Mutating a nanobody against a PqqD family protein

The target is a PqqD family protein from the Bacillus subtilis group: MKVKVHKDVIVYEEDGEIILVNMIKNKFYTLDNFSSYIWTKFSEFNDIAKLIDFISGEYKVDKITVKKDIRDFIYDLARVGIVKVYE

The starting nanobody, numbered sequentially along its chain, is: QVQLQESGGGSVQAGGSLTLSCAASGYTDSILLSGWFRQAPGKENEGVAAISRSGGFTTYADSVKGRFTISRDNAKDTVYLRMNSLKPEDTAIYYCASVRRNYRSHIAESYWGQGTQVTVSS

Predicted complex (target, then binder):
Amino acid sequence: MKVKVHKDVIVYEEDGEIILVNMIKNKFYTLDNFSSYIWTKFSEFNDIAKLIDFISGEYKVDKITVKKDIRDFIYDLARVGIVKVYE
Amino acid sequence: QVQLQESGGGSVQAGGSLTLSCAASGYTDSILLSGWFRQAPGKENEGVAAISRSGGFTTYADSVKGRFTISRDNAKDTVYLRMNSLKPEDTAIYYCASVRRNYRSHIAESYWGQGTQVTVSS
Repeated sequence: MKVKVHKDVIVYEEDGEIILVNMIKNKFYTLDNFSSYIWTKFSEFNDIAKLIDFISGEYKVDKITVKKDIRDFIYDLARVGIVKVYE
Repeated sequence: QVQLQESGGGSVQAGGSLTLSCAASGYTDSILLSGWFRQAPGKENEGVAAISRSGGFTTYADSVKGRFTISRDNAKDTVYLRMNSLKPEDTAIYYCASVRRNYRSHIAESYWGQGTQVTVSS
């Protein structure tokens, strides 16, 4: 799975929180601190499977739980037009 | 809960100016970003301008750059949209929107006002 930020999304960070603005989809979003951390990792990992492995190891949480949480987050972002998902 | 109330709409001739206000009440300390959207007759909503709580981030739609200015007064919990050099195509219902921090979800809740009409005549 690969994730790409939609071209119409403007990303701004303030006080450790990511603010996402889509002027075309008429939506404002913020991410909490942990979701903002995961967001910054999207550009670092070109494959979500590697991101899942990294987070599972860093936080000592089983991979099945991490996979579900990260995939749910990514699909929520896709549903609201923030990212595109490529399987 | 946060409540948003727009004001300052009305009718003006092309080339005129208006300033819209958006007063926030409720749990306003948690607001992170505020902005303006508009819907013209027969068109989809479009973003107009947005400003962060600190004022350090602003953005504008290309169609309004150089003519519109967004600003805020945090002491009054109010966001302003100063609209200069108005054109007939600026005719729309203007909505204020805000997003606030939500510790219980990944994506914060958005709040919207009821809208204020701006009409620009030739």

All the structures and binding effects described here are computed, and none has been measured.

Q: What happens when the starting nanobody takes L33Y, S52F and S54D together?

A: Predicted affinity decreases, and the mutations are dropped. Originally, L33 in CDR1 packs against target I19 and F28, while S52 and S54 in CDR2 hydrogen-bond to target E14. The variant has no reliable pose. Phenylalanine cannot replace the serine's hydrogen bond and aspartate may repel E14, but this step cannot separate the causes.

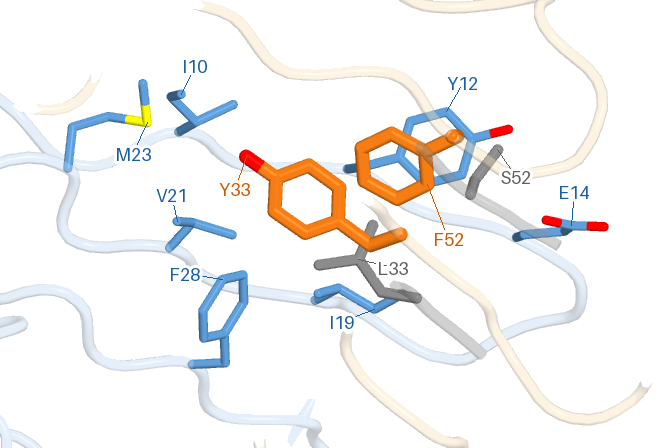
L33Y and S52F near target Y12, E14, I19 and F28, with old side chains in gray, new ones in orange and target residues in blue. The close-ups each come from a single predicted structure, whose polar contacts are dashed; the text goes by what most predictions agree on, which may be fewer bonds.

Q: How do R53Y in CDR2 and I107L and A108G in CDR3 fare?

A: They are predicted to be tolerated, with no clear gain, so the starting design stays. R53 only grazes target E14, and tyrosine finds no lasting partner. L107 retains the isoleucine's contact with target Y29 but loses D76 and L77. G108 keeps the hydrogen bond to target T30, which joins two backbones and needs no side chain.

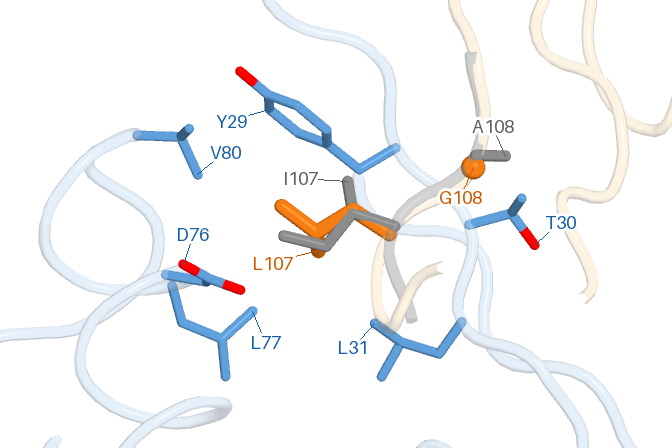
I107L and A108G beside target Y29, T30, D76 and L77.

Q: What about S52L with S105N?

A: Computed binding goes down, and the model cannot place the variant with confidence, so it is set aside. S52 rests on target Y12 and bonds to E14, whereas S105 in CDR3 merely brushes target D32. Losing the hydroxyl at 52 is the likelier cause, though that is an inference.

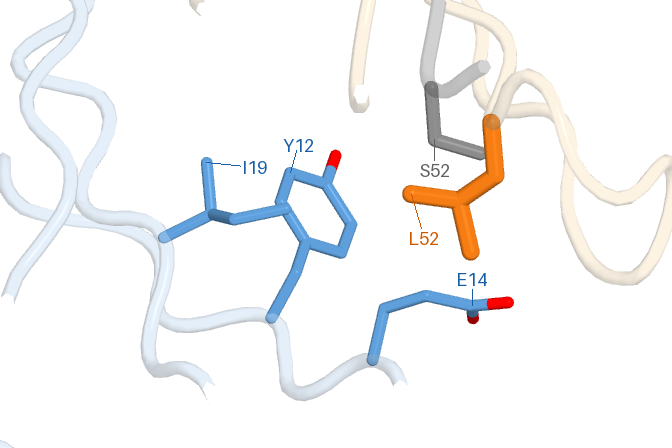
S52L near target Y12, E14 and I19.

Q: What does L33Y do alone?

A: It is predicted to be damaging and is not kept. The leucine lies against hydrophobic target I19 and F28, and with tyrosine the pose becomes uncertain. A larger ring with a polar tip probably fits this patch poorly. This mutation could by itself account for the first step's result.

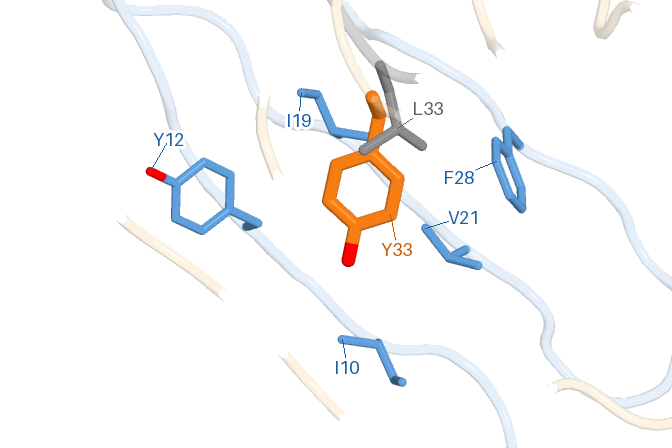
L33Y among target I19, V21 and F28.

Q: How does the nanobody respond to L32F, S54I and T59E?

A: The modelled interface deteriorates, and the starting design stands. L32 in CDR1 touches target T30, S54 bonds to target E14, and T59 in CDR2 sits against target I10 and M23. No dependable pose emerges. Added bulk at 32, a lost hydroxyl at 54 or a charge beside nonpolar residues at 59 could each be responsible.

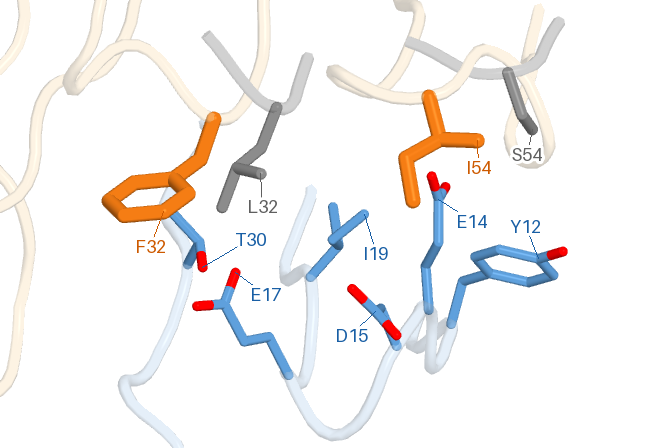
L32F and S54I near target E14, D15, I19 and T30.

Q: What comes of G35L in CDR1 together with S52Y?

A: Predicted affinity decreases, and both are discarded. Binder G35 lies just within reach of target F28, so leucine may crowd it, although the pose is too uncertain to tell. Every variant that enlarges S52 has lost ground, which suggests limited room beside target Y12 and E14, but each carries other mutations too.

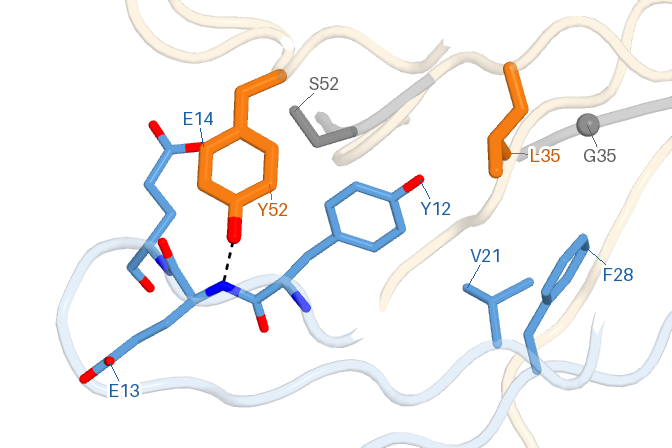
S52Y and G35L near target Y12, E14 and F28.

Q: What is the effect of R53S with H106R?

A: Computed binding goes up sharply, making this the best design so far. H106 in CDR3 hydrogen-bonds to target S35 and packs on F73. Arginine keeps F73, reaches target D72, and bonds to the backbones of target D32 and D69. Binder I107 also gains target L31. A long, positive side chain plausibly suits this acidic neighbourhood. S53 makes no steady contact here, which points toward R106, but the two are not tested apart.

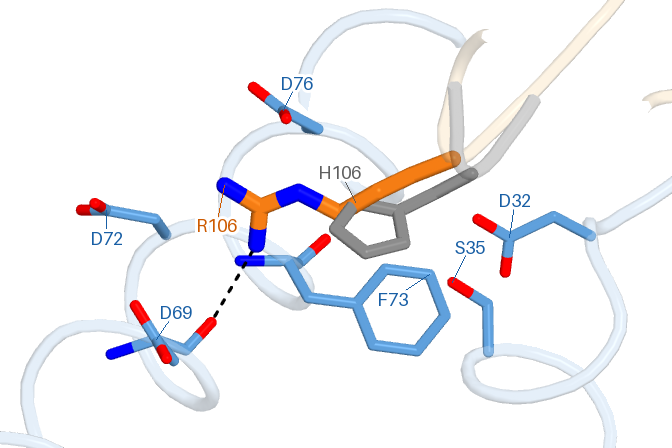
H106R among target D32, S35, D69, D72 and F73.

Q: With those two in place, what do S54K and A108Y do?

A: The pair is predicted to be damaging and is left out. K54 bonds to target E14 through its backbone and forms a salt bridge with target D15. Y108 keeps the backbone bond to target T30 and adds packing on T30 and D32. Elsewhere, binder L32, L33 and F37 lose touch with target I19, V21 and K27 respectively, and those losses may outweigh the gains.

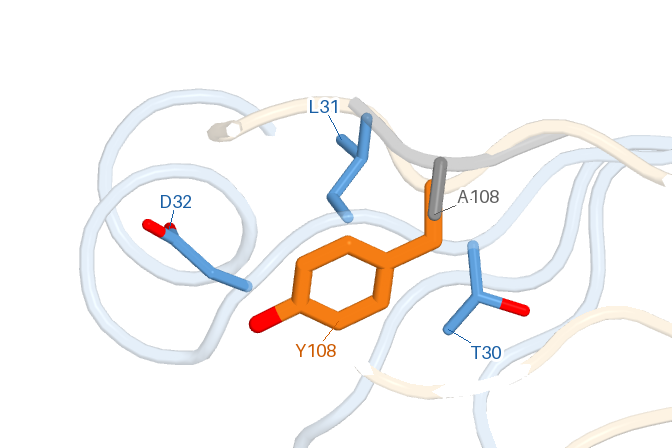
A108Y beside target T30, L31 and D32.

Q: And if A108Y is paired with A97I?

A: Predicted affinity decreases steeply, so neither is adopted. A97 in CDR3 packs on target F28, and A108 bonds to the target T30 backbone. Both replacements add bulk along the same target strand, but without a trustworthy pose the cause remains open.

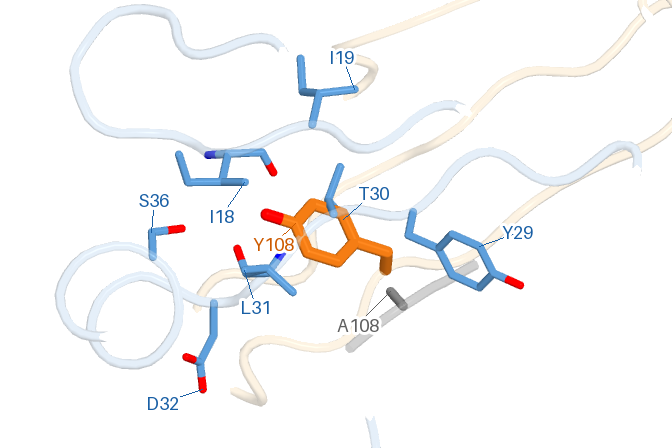
A108Y near target Y29, T30 and D32, with the variant laid onto the earlier design's pose.

Q: What follows from combining L32T, S54K and A108Y?

A: The modelled interface improves, and all three join the best design so far. L32 packs on target E17, I19 and T30; threonine touches only T30 but hydrogen-bonds to it. K54 again pairs with target D15, and Y108 lies against target T30 and D32. Only L32T separates this variant from the earlier S54K and A108Y pair, so it makes the difference in this setting. Since binder residues 32 and 108 both meet T30, the smaller threonine may leave room for the tyrosine.

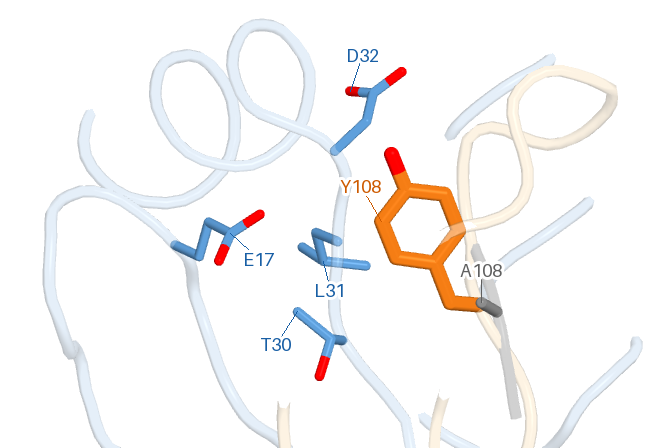
A108Y with target E17, T30, L31 and D32.

Q: Building on that design, how do T32Q, R101K and R106L perform?

A: Computed binding goes down heavily, no convincing pose remains, and the mutations are dropped. Beforehand, T32 bonds to target T30, and R101 in CDR3 forms a salt bridge with target E17. R106 by now has a salt bridge with target D69 and a hydrogen bond to S35. Leucine can make neither, although the other mutations may share the blame.

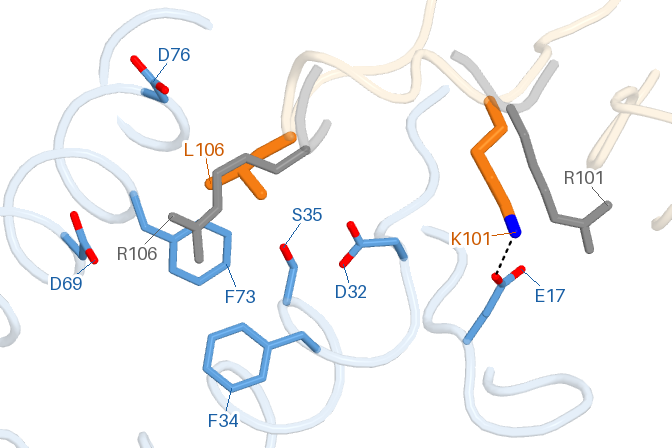
R106L and R101K near target E17, S35, D69 and F73.

Q: What results from T59W, S105H and R106M?

A: They are predicted to be highly damaging and go no further. The binder's placement becomes unreliable. Methionine has much of arginine's length but no charge to offer target D69. Tryptophan may also be too large for the place T59 holds by target I10 and M23, while S105 has little contact to lose.

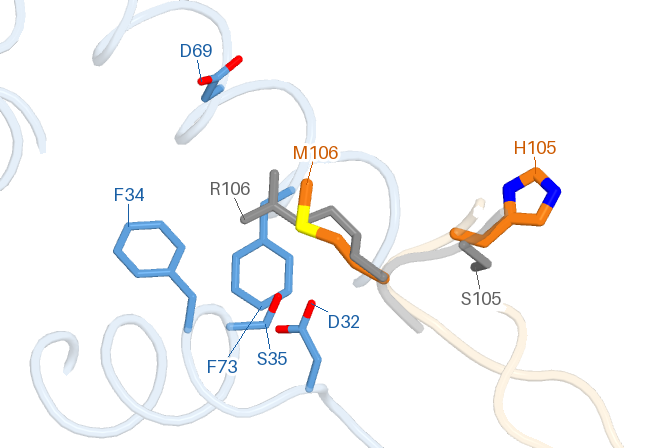
R106M and S105H near target D32, S35, D69 and F73.

Q: How does the design take A50V with E109F?

A: The modelled interface deteriorates severely, and the best design so far is unchanged. A50 in CDR2 packs on target F28, and E109 in CDR3 on target Y29. More hydrophobic bulk beside aromatic rings can help if there is room. Here there may be none, though the doubtful pose cannot show which mutation matters.

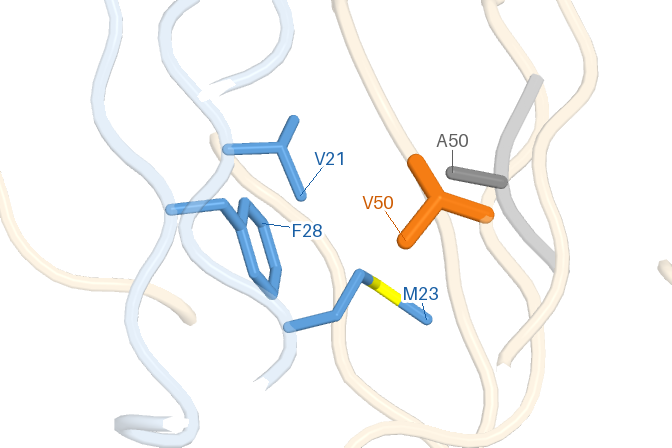
A50V near target V21, M23 and F28.

Q: What does T32N do on its own?

A: Predicted affinity decreases greatly, so threonine stays. Asparagine still packs on target T30 and hydrogen-bonds to it, so the contacts do not explain the loss. Threonine's compact, branched shape may matter as well as its polarity.

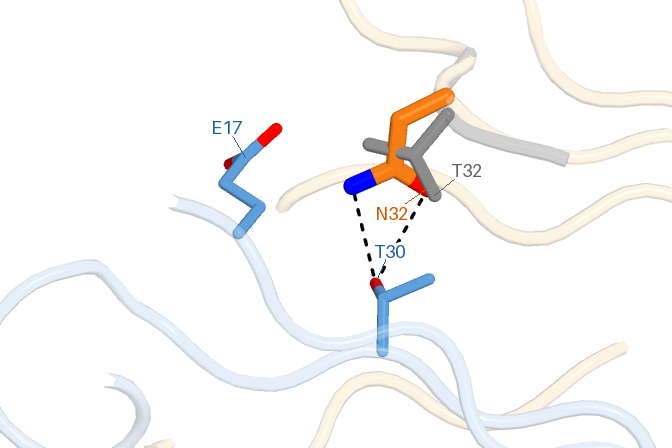
T32N beside target E17 and T30.

Q: What if K54S restores the original serine?

A: Computed binding goes down by a large margin, and lysine is retained. Serine holds no steady contact, so the salt bridge to target D15 and the contacts with E14 vanish. Binder G56 also loses its backbone bonds to target Y12 and E14. Lysine appears to anchor CDR2 at this acidic turn.

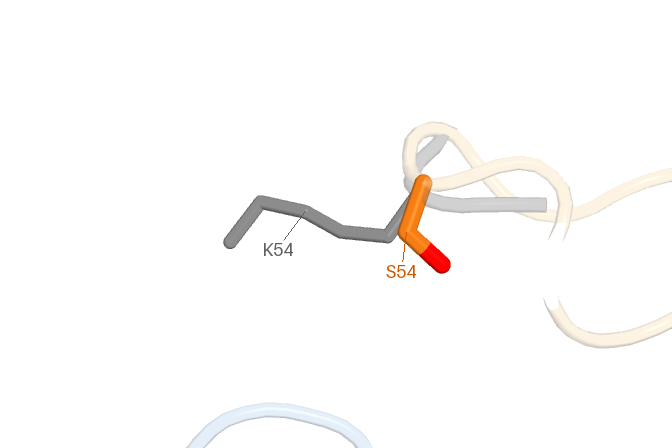
K54S, with the old binder laid onto the new pose and no target residue close enough to be drawn.

Q: How does A97I fare alone?

A: It is predicted to be advantageous and enters the best design so far. Like alanine, isoleucine packs on target F28, probably covering more of the ring. Binder S53 gains hydrogen bonds to target E14, while binder F37 and S110 give up contacts with F28. The earlier variant with A97I and A108Y lacked T32 and K54, so the surrounding sequence evidently matters.

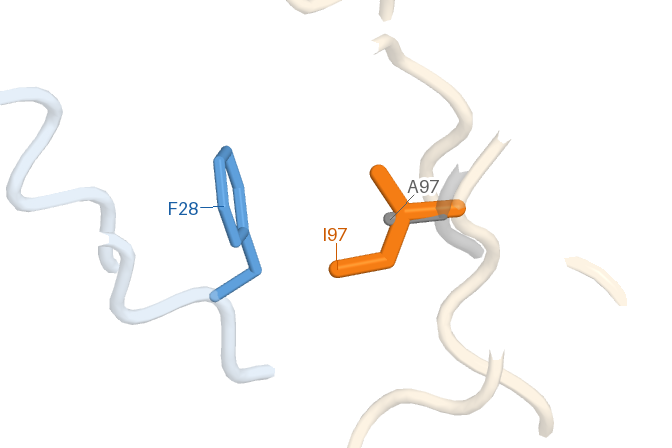
A97I against target F28.

Q: With I97 in place, what does S110T in CDR3 bring?

A: The modelled interface deteriorates markedly, and serine stays. S110 scarcely reaches target F28, whereas threonine hydrogen-bonds to its backbone. However, binder R106 loses its bond to target S35, and binder E109 its packing on target Y29. The new bond may come at the cost of shifting the loop.

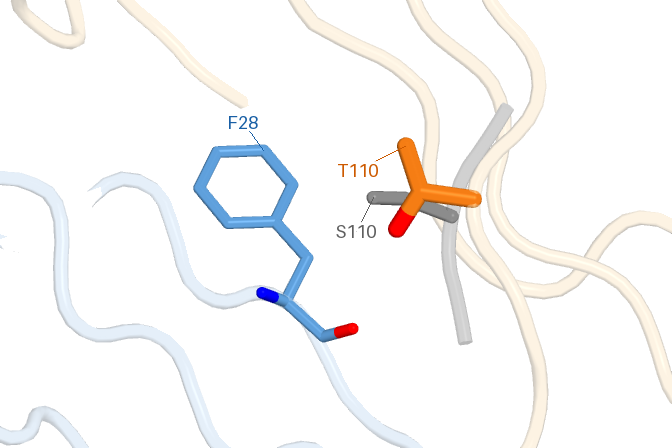
S110T beside target F28.

Q: What happens with L33V, S105K and R106D?

A: Predicted affinity decreases drastically, no pose can be trusted, and the mutations are rejected. Aspartate at 106 would bring a negative charge toward target D69, the arginine's partner. Valine at 33 may fall short of target I19 and F28, and lysine replaces a serine that only skims target D32. Their separate effects are unknown.

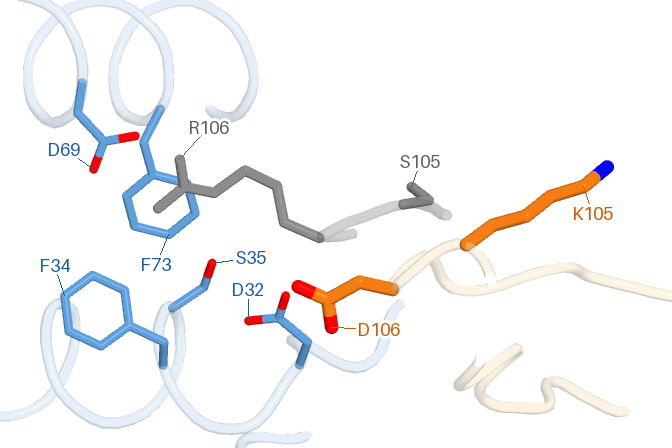
R106D and S105K near target D32, S35, D69 and F73, with the variant laid onto the earlier design's pose.

The best design overall carries L32T, R53S, S54K, A97I, H106R and A108Y. It has a confidently modelled interface and is predicted to bind far better than the start: QVQLQESGGGSVQAGGSLTLSCAASGYTDSITLSGWFRQAPGKENEGVAAISSKGGFTTYADSVKGRFTISRDNAKDTVYLRMNSLKPEDTAIYYCISVRRNYRSRIYESYWGQGTQVTVSS

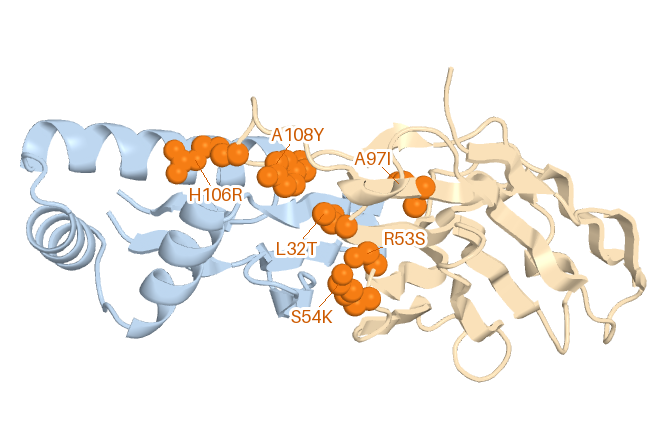
The final complex, with the target in pale blue, the binder in pale orange and side chains that differ from the start as orange spheres.

So what does this target want? The predictions favor closely fitted nonpolar side chains on its strands: binder L33, A50, I97 and V99 around target F28, and binder F57 and T59 by target I10. Binder I107 extends this packing to target Y29, L31 and the helix bearing F73 and L77. Backbone bonds tie binder G47 to target M23 and binder Y108 to target T30.

At the acidic sites, the predictions favor long, positive side chains, with binder K54, R101 and R106 meeting target D15, E17 and D69 respectively. The evidence is most direct for K54. Small hydroxyl-bearing residues suit binder position 32, where threonine meets target T30, and probably 52 and 53, where serines meet target E14.

In the settings tested, the predictions argue against binder L33Y, T32N, K54S and S110T. Less certainly, they discourage bulk at 52 and removing the positive charge at 106. They also favor judging each mutation with its neighbours, since an added contact can cost others elsewhere.